Mutating an antibody Fv against a DUF2171 protein

The starting design was an antibody Fv that sat with both variable domains against its target, a DUF2171 domain-containing protein from an Actinomycetes bacterium.

Target sequence: MLIEHGWVAVGRDGAELGKVAEVVGDSGSDIFNGLSISHGLLRSKRYVPAELVGTITEGRIELDLDADSFAALDDYDESPQA

Starting design: VH: EVQLVESGGGLVQPKGSLKLSCAASGFTFSGYKMNWVRQAPGKGLEWVARIESKSDGYATYYADSVKDRFTISRDDSQSMLYLQMNNLKTEDTAMYYCVRPGLGRSYDGNIKHRYYWGQGTLVTVSA VL: DIQMTQSTSSLSASLGDRVTISCRASQDVIKLLNWYQQKPDGTVKVLIYYASNLYSGVPSRFSGSGSGTDYSLTISNLEQEDIATYFCQQKGRFPLTFGGGTKLEIK

Computed backbone of the complex, before any changes:
Amino acid sequence: MLIEHGWVAVGRDGAELGKVAEVVGDSGSDIFNGLSISHGLLRSKRYVPAELVGTITEGRIELDLDADSFAALDDYDESPQA
Amino acid sequence: EVQLVESGGGLVQPKGSLKLSCAASGFTFSGYKMNWVRQAPGKGLEWVARIESKSDGYATYYADSVKDRFTISRDDSQSMLYLQMNNLKTEDTAMYYCVRPGLGRSYDGNIKHRYYWGQGTLVTVSA
Amino acid sequence: DIQMTQSTSSLSASLGDRVTISCRASQDVIKLLNWYQQKPDGTVKVLIYYASNLYSGVPSRFSGSGSGTDYSLTISNLEQEDIATYFCQQKGRFPLTFGGGTKLEIK
């Protein structure tokens, strides 16, 4: 099952944390590093490492963290820079 | 290039106040959360405070040791980060660093770390 | 608050050695832990993000591992430029606490 842009990301208690913005990988092979997750309409993006990605069903990803831990995650900037 | 330049450090007496500044350049400042980290002479690093970007409502967080005495703030129009320090104590003596954490993508598609630290500004609290 | 403990405050090793630096959290930090290098001149850089992910531009002789409350940083084939103090920081819950640091010296 391929993870797509716009899928809903939920925390351990089922609370919606945001939506998938990008599947982040180092190569075109099977390597999956993590997800960038956007929250709200004017969103910064946060990087969730693959180790914290739990159950995946169509349109929905469960993350192994709560909202407080999600708030602490690093920013992710999808814009290319030199 | 990303640059973070702290200023406003100096010698101050206990119970005094001081306001630190960090001038940011080389990136869209308003889009990033910003931190203060300090290091007392000969000691380890201590996270002090964080302020979120506008998209996260400018939420603020503090270490217990500085809560209710320090206030982190920002001025996105001037690309400035601030730390207002009140009721200073000798244990607040430290080098104070402005820090922008984050990850990003380069033009070649690789992920690059985008952690930037300033050079620091020294605060000395002494009777 | 989550306390971060680096039980070894100072460590001496020889060039070419394999060195492991430990970091223990007072509660599970779910691999949300960074490793930092501070050079003697005071400059700081991130080596490892989220327990085991090497930042771009960091030499491959650095690696991170661990889960739950126990984490480590390994430097293989120690080089002169690796003289520094190494800090862990948990990033799973505010306040974002650092460990006390491990100073690495070449004997």

Binder residues carry H: or L: for the heavy or light chain, and target residues have no prefix. Numbering is sequential along each chain and follows no antibody scheme.

CDR-H3 ran along the target's acidic C-terminal stretch, pairing backbone to backbone with Asp75, Asp77 and Gln81, while CDR-H2 met Leu42, Ser44 and Arg46. The light chain covered a hydrophobic patch of Leu52, Leu65 and Leu73 and formed salt bridges to Asp66, Asp68 and Asp74.

All structures and binding effects here are model predictions, and experiments might show otherwise. Each step began from the current lead, and its mutations were carried forward only if the result improved on it.

Step 1. H:S55N + L:Y50F changed a serine resting on Leu42 and a tyrosine lying against Tyr47 and Pro49. Put simply, the pair was predicted to make the binder stick more tightly, and this became the current lead. H:Asn55 reached Ser44 as well as Leu42, and L:Phe50 kept the old ring contacts. The longer reach or the less polar ring may have helped.

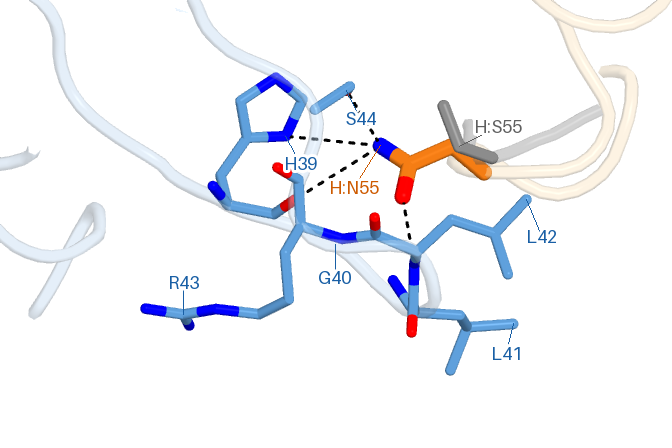
H:S55N near Leu42 and Ser44, with the old side chain gray, the new one orange and target residues blue. Here and below, any dashes link polar atoms that lie close in one sampled model; the text goes by what most predictions agree on, which may be fewer bonds.

Step 2. H:D56Y + H:S106D + H:I111T + H:K112N altered, respectively, a salt bridge to Arg46, a glancing contact with Pro80 and Gln81, packing against Val24 and Tyr76, and a hydrogen bond to the Ala82 backbone. The computed outcome was a greatly destabilized complex. The binder shifted, with H:Tyr56 against Ser44 and Arg46, H:Asn112 only brushing the tail, and the other new residues disengaged. Bulk at H:56, or another carboxylate facing an acidic target, could have been responsible.

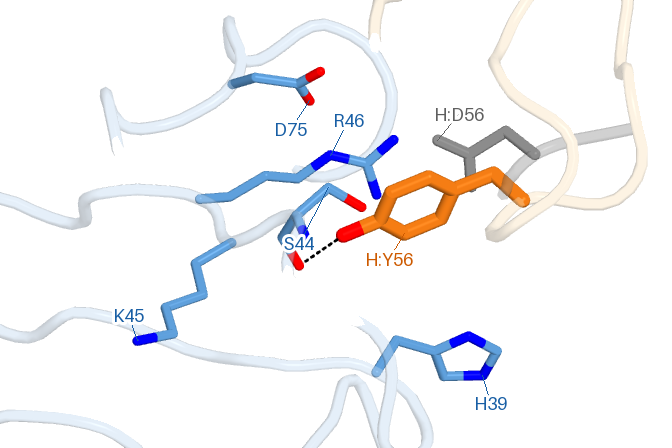
H:D56Y beside Ser44, Arg46 and Asp75.

Step 3. H:D56S + H:G104Y + H:R105S replaced the aspartate paired with Arg46, a glycine grazing Tyr76 and Asp77, and an arginine that bridged to Glu22 and bonded to the Gly25, Asp77 and Gln81 backbones. The mutant's predicted binding was enhanced, and it became the current lead. H:Tyr104 lay against Tyr47, Asp74 and Tyr76, its backbone paired with Asp75 and Asp77. H:Ser56 hydrogen-bonded to Ser44, and H:Ser105 met Pro80. Filling the glycine's empty space with a ring plausibly outweighed the lost salt bridges.

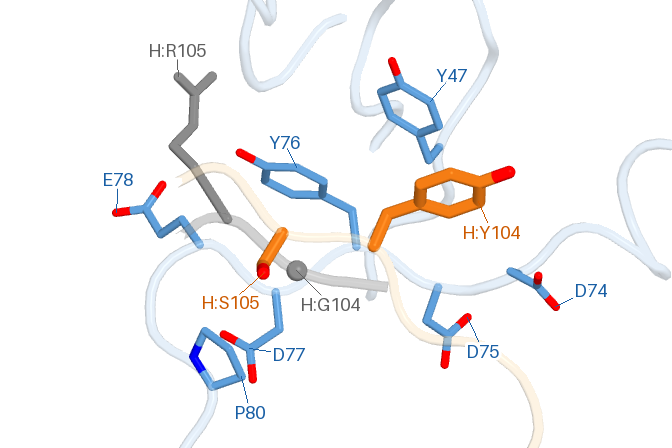
H:G104Y + H:R105S with Tyr47, Asp74, Tyr76 and Pro80.

Step 4. H:S56F + H:S105W + H:Y116F + L:I30R changed the serines at Ser44 and Pro80, a tyrosine just reaching Ala82, and the isoleucine on Leu52 and Leu65. In short, the binder was expected to stick far less tightly. It could not be placed reliably, so its contacts were unknown. Large rings may have crowded the serine sites, and arginine seemed a poor partner for leucines.

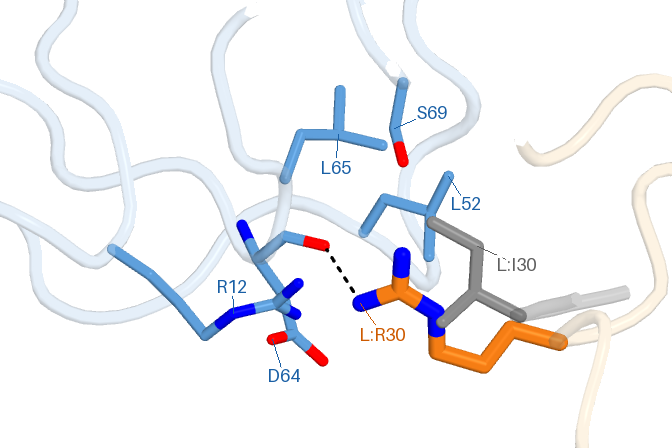
L:I30R with Arg12, Leu52 and Leu65.

Step 5. H:S106P + L:I30V + L:L32F involved a serine loosely near Val24, Tyr76 and Glu78, and the aliphatic pair covering Leu52, Leu65 and Leu73. The modelled result was a strongly destabilized complex. No dependable binding geometry emerged to explain it. Proline might have constrained CDR-H3 awkwardly, or the reshaped light-chain pair might have fitted the leucines badly.

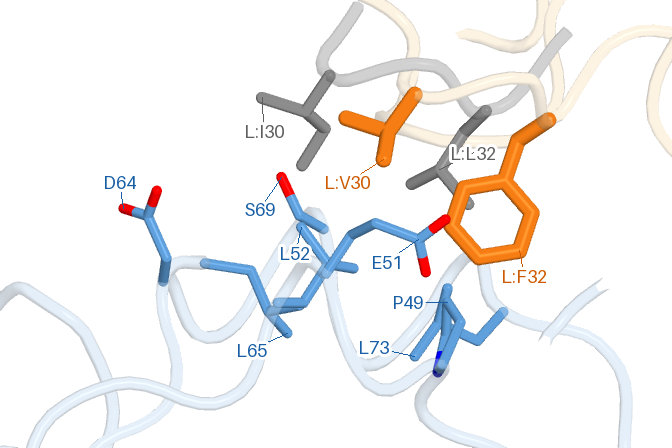
L:I30V + L:L32F with Leu52, Leu65 and Leu73.

Step 6. H:R100F + H:S105A + H:Y107S + H:R114D changed the arginines holding Ala82, the serine on Pro80 and a tyrosine skimming that proline. For this mutant, predicted binding was greatly diminished. The new residues made faint contacts at most, and H:Tyr104 came away from Tyr47 and Asp74. Stripping positive charge from a loop facing so many carboxylates probably contributed.

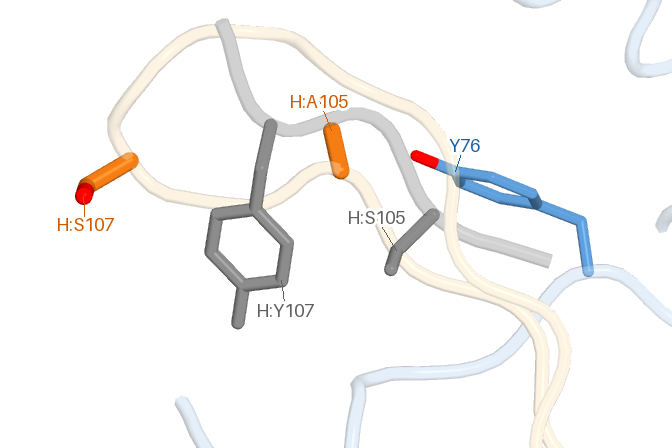
H:S105A + H:Y107S near Tyr76, with the old binder superposed on the new pose.

Step 7. H:N55K + H:L103Y + H:S106R + L:G92A replaced the asparagine on Leu42, a leucine lying along Asp75 to Asp77, the loosely engaged serine near Val24, and a glycine whose backbone bonded to Ser69. Put simply, the binder was predicted to hold more tightly, and it became the current lead. H:Arg106 bridged to Glu22 and bonded to the Gly25 backbone, as H:Arg105 once had. H:Tyr103 rested on Asp77 and bonded to the Ala82 backbone, H:Lys55 lay over Leu42 and Ser44, and L:Ala92 kept the Ser69 bond. The added polar links and positive charge likely suited this acidic surface, though no mutation was tested alone.

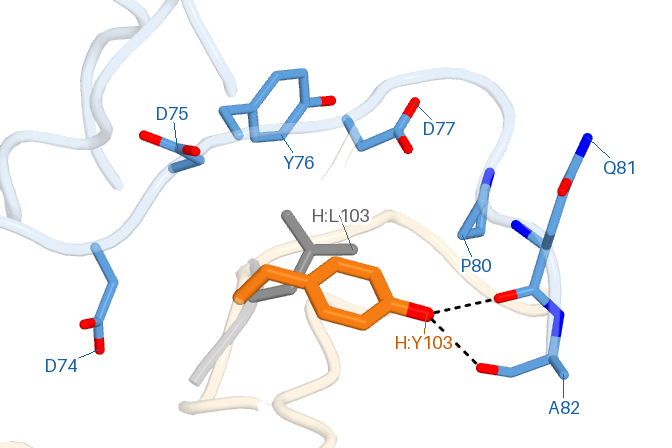
H:L103Y among Asp75, Asp77 and Ala82.

Step 8. H:T28N + H:Y103L + H:Y104I + H:R114I changed a threonine hydrogen-bonded to Gln81, the tyrosines lying on Asp77 and on Tyr47, Asp74 and Tyr76, and an arginine now scarcely reaching Ala82. The computed outcome was a less stable complex. H:Asn28 lost the bonding to Gln81, H:Leu103 lost that to Ala82, and H:Ile104 no longer covered Asp74. The cost may have been spread across these losses.

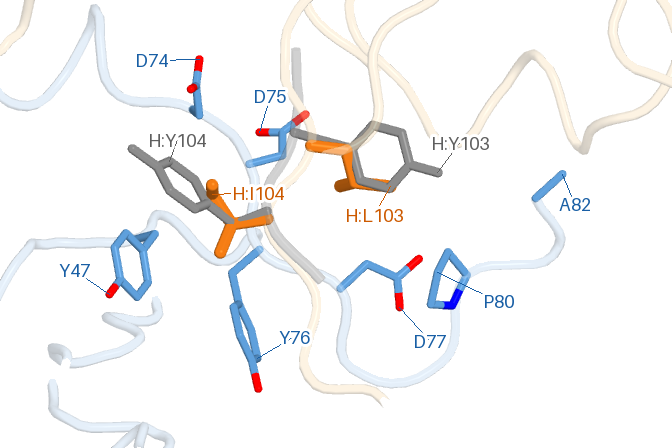
H:Y103L + H:Y104I with Tyr47, Tyr76 and Asp77.

Step 9. H:F27G + H:Y104E + H:G109S exchanged the tyrosine against Tyr47, Asp74 and Tyr76, along with residues marginally touching Gln81 and Asp26. The mutant's modelled binding was sharply diminished. H:Glu104 only grazed Asp77, the other new residues made no lasting contact, and H:Arg106 let go of Glu22. A carboxylate was probably repelled by the nearby aspartates, besides offering no ring to pack.

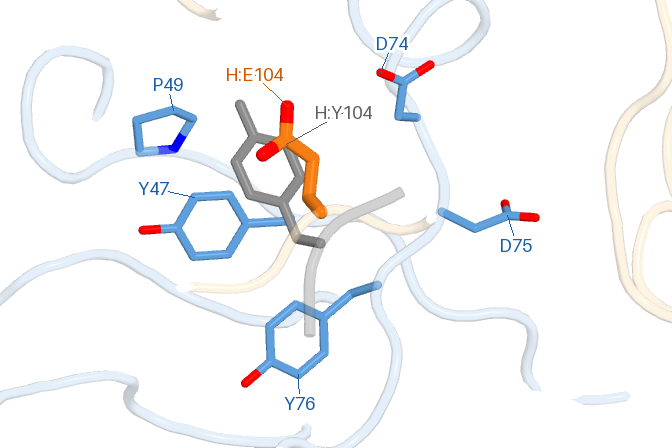
H:Y104E with Tyr47, Asp74, Asp75 and Tyr76.

Step 10. H:R100K + H:Y103G + H:H113I + L:I30N replaced the arginine and tyrosine bonded to the Ala82 backbone, a histidine bonded to Asp74, and the isoleucine on Leu52 and Leu65. In plain terms, the binder was predicted to stick much less tightly. Those hydrogen bonds disappeared, while L:Asn30 kept Leu52 but traded Leu65 for bonding to Asp64. The new polar contacts apparently could not repay the lost packing and looser hold on the tail.

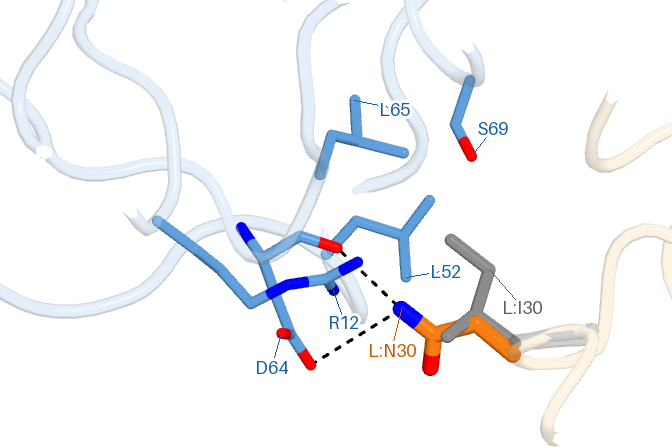
L:I30N beside Leu52, Asp64 and Leu65.

Step 11. H:Y104W + L:K91R enlarged both the ring on Tyr47, Asp74 and Tyr76 and the basic residue paired with Asp74. The predicted effect was to destabilize the complex. L:Arg91 kept the salt bridge, and H:Trp104 kept its aromatic neighbours and backbone pairing but left Asp74. Either larger side chain may have fitted less well around that aspartate.

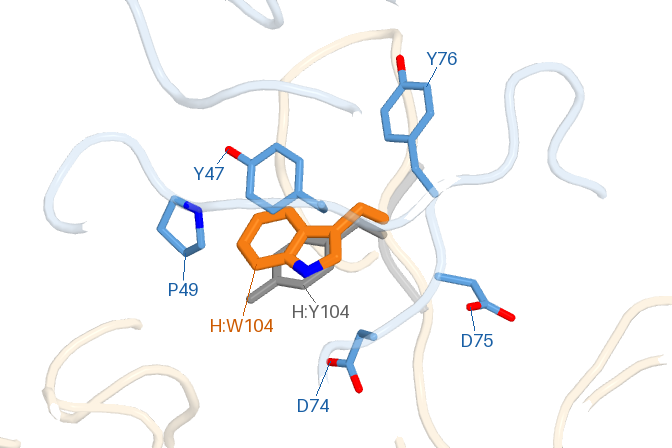
H:Y104W with Tyr47, Asp74 and Tyr76.

Step 12. H:E52D + H:Y104F + H:Y107A shortened a glutamate close to the like-charged Asp75, took the hydroxyl off the ring at Tyr47, and trimmed the tyrosine skimming Pro80. Computed binding was diminished in this mutant. H:Phe104 retained the tyrosine's contacts and H:Asp52 gained a salt bridge to Arg46, so the mutated residues' contacts did not readily explain it. Elsewhere, H:Arg50 came near the like-charged Arg46 and H:Tyr116 left Ala82, either of which might have mattered.

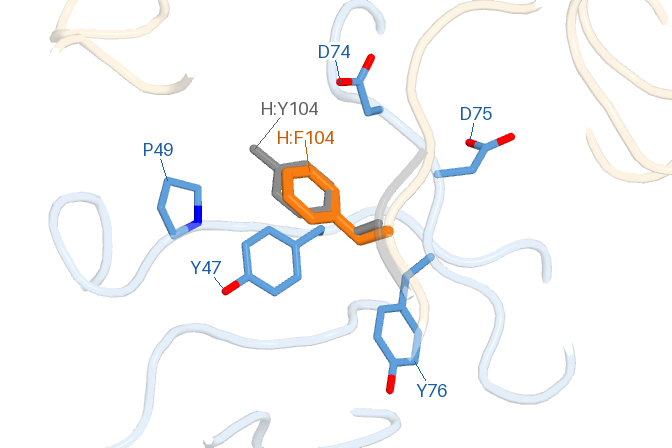
H:Y104F beside Tyr47, Asp74 and Tyr76.

Step 13. H:G31D + H:G109Y gave side chains to a glycine with no steady contact and another just brushing Asp26. Put simply, the binder was expected to stick about as before, and the current lead stayed. H:Asp31 remained free, while H:Tyr109 settled on Val24, Gly25 and Asn33. H:Ile111 lost Val24 and H:Tyr32 lost its bond to Asp77, so gains and losses may have cancelled.

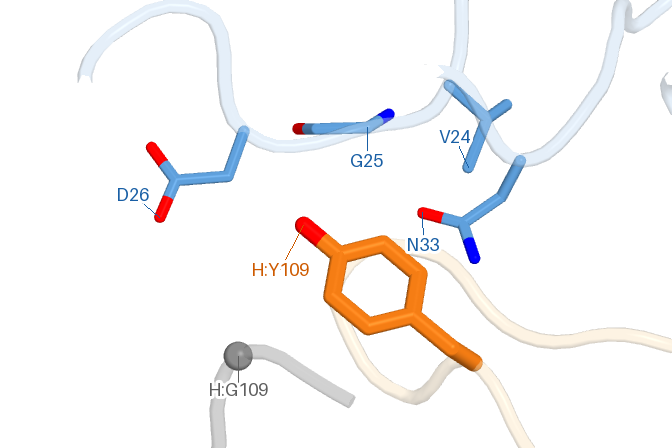
H:G109Y near Val24, Gly25 and Asn33, with the old binder superposed on the new pose.

Step 14. H:F27L + H:K55Y + L:F94L changed a phenylalanine at the edge of Gln81, the lysine over Leu42 and Ser44, and the phenylalanine on Ala72. The modelled outcome was a destabilized complex. H:Leu27 only grazed Ala82, H:Tyr55 kept Ser44 alone, and L:Leu94 had no stable partner. Uncovering the nonpolar Leu42 and Ala72 was a likely cost.

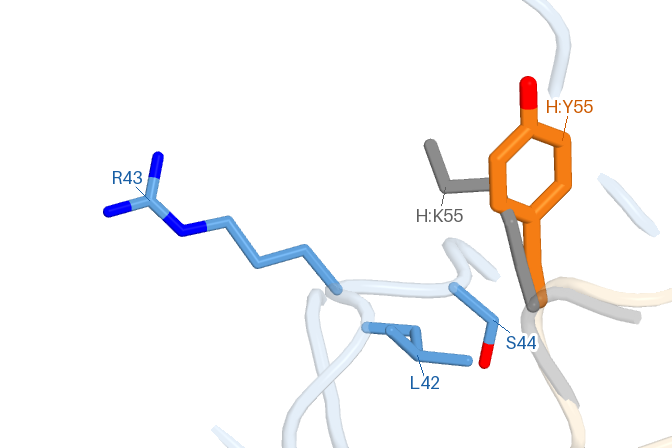
H:K55Y with Leu42, Arg43 and Ser44.

Step 15. H:Y104L + H:Y107N + L:F50Y altered the ring on Tyr47, Asp74 and Tyr76, the tyrosine near Pro80, and a phenylalanine now lying on Pro49, Glu51 and Leu52. The mutant's predicted binding was greatly diminished. H:Leu104 lost Asp74, H:Asn107 was disengaged, and L:Tyr50 left Glu51 and Leu52 to meet Tyr47 and hydrogen-bond to Asp74. L:Ile30 also slipped off Leu65, suggesting poorer packing in both chains.

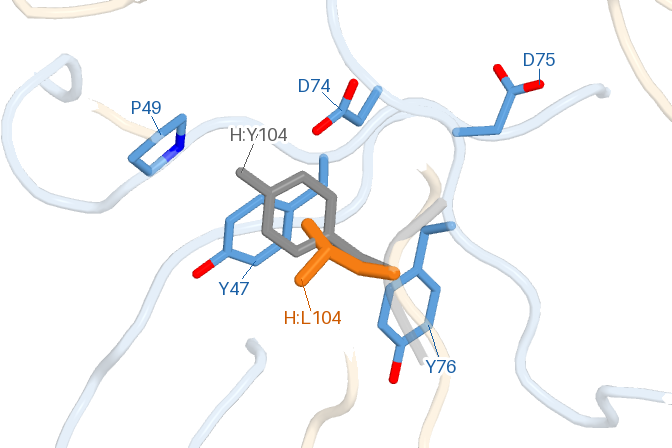
H:Y104L with Tyr47, Pro49 and Tyr76.

Step 16. H:Y32F + H:K54A + L:R93K replaced a tyrosine bonded to Asp77, a lysine hardly touching Leu42, and the arginine bridging Asp66 and Asp68. In short, the binder was predicted to hold about as tightly as before, and the current lead was retained. H:Phe32 gave up its bond and leaned on Gln81, H:Ala54 stayed peripheral, and L:Lys93 only skimmed Asp68 and Ala72. The lost polar contacts were perhaps worth little, or were offset by the new packing.

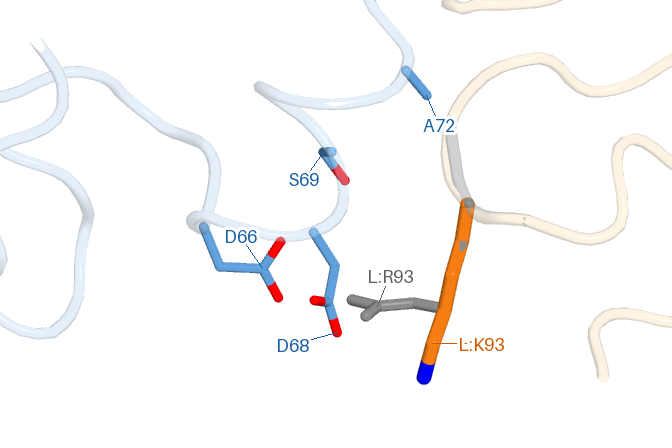
L:R93K near Asp66, Asp68 and Ala72.

Step 17. H:Y104H + H:Y107L + H:Y116V exchanged the tyrosines lying against Tyr47, Asp74 and Tyr76, near Pro80, and on Ala82, respectively. The computed result was a less stable complex. H:His104 kept the backbone pairing but packed only against Tyr47, H:Leu107 found Ser79, and both H:Val116 and H:Arg100 lost their hold on Ala82. The smaller side chains probably covered the tail less well.

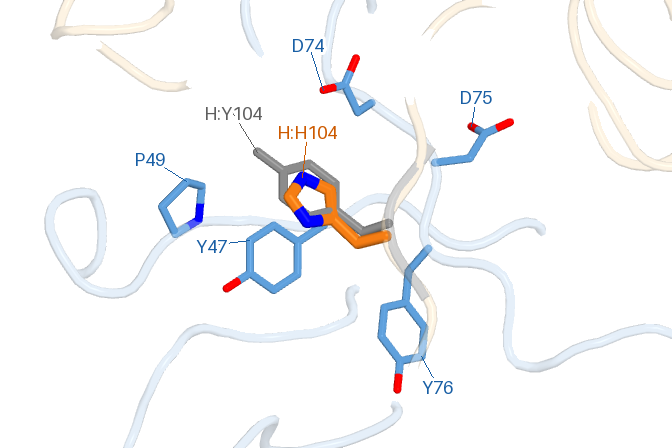
H:Y104H with Tyr47, Asp74 and Tyr76.

Step 18. H:Y104E + L:R93K changed the tyrosine on Tyr47, Asp74 and Tyr76 and the arginine paired with Asp66 and Asp68. For this mutant, predicted binding was severely diminished. H:Glu104 lost the packing and backbone pairing and bonded to Gln81 instead, while L:Lys93 still bridged to Asp66. Since L:R93K had been tolerated in step 16, the glutamate was the likelier cause, consistent with step 9.

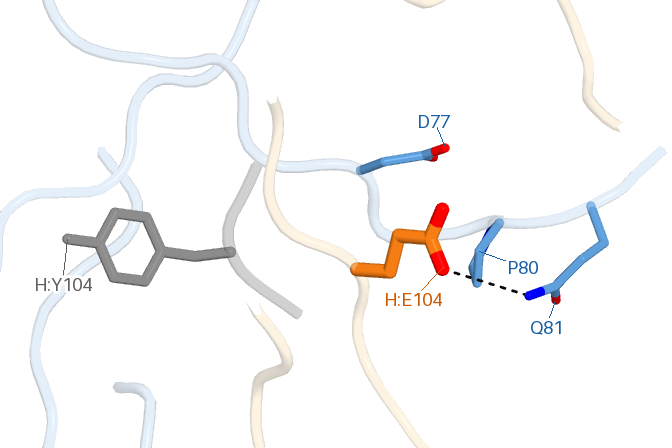
H:Y104E near Asp77, Pro80 and Gln81, with the old binder superposed on the new pose.

The best design overall came from step 7 and was predicted to bind far better than the start. It combined the changes of steps 1, 3 and 7, amounting to H:S55K + H:D56S + H:L103Y + H:G104Y + H:R105S + H:S106R + L:Y50F + L:G92A.

Final design: VH: EVQLVESGGGLVQPKGSLKLSCAASGFTFSGYKMNWVRQAPGKGLEWVARIESKKSGYATYYADSVKDRFTISRDDSQSMLYLQMNNLKTEDTAMYYCVRPGYYSRYDGNIKHRYYWGQGTLVTVSA VL: DIQMTQSTSSLSASLGDRVTISCRASQDVIKLLNWYQQKPDGTVKVLIYFASNLYSGVPSRFSGSGSGTDYSLTISNLEQEDIATYFCQQKARFPLTFGGGTKLEIK

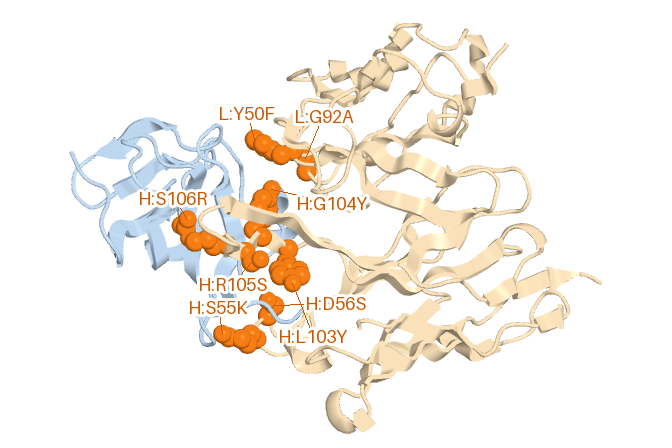
The whole final complex, with the target pale blue, the binder pale orange and side chains that differ from the start as orange spheres.

Against this target, the predictions favored a CDR-H3 that paired its backbone with Asp75 and Asp77 and set tyrosine at H:104 against Tyr47, Asp74 and Tyr76. Every design replacing that tyrosine fared worse, although each carried other mutations too. Around it, they favored H:Tyr103, H:Arg100 and H:Tyr116 holding Ala82, and an arginine at H:106 reaching Glu22. In CDR-H2, the preferred combination was lysine at H:55 over Leu42 and a small polar residue at H:56 beside Ser44.

In the light chain, the predictions favored hydrophobic cover, with L:Ile30 and L:Leu32 on the leucine patch, L:Phe50 on Pro49 and Leu52, and L:Phe94 on Ala72, alongside L:Lys91 paired with Asp74. Because mutations came in groups, the things to avoid remained inferences: added acids in CDR-H3, above all at H:104, bulky rings at H:56, and polar or shorter residues at L:30. Extra contacts did not reliably improve predicted binding when existing ones were lost in exchange.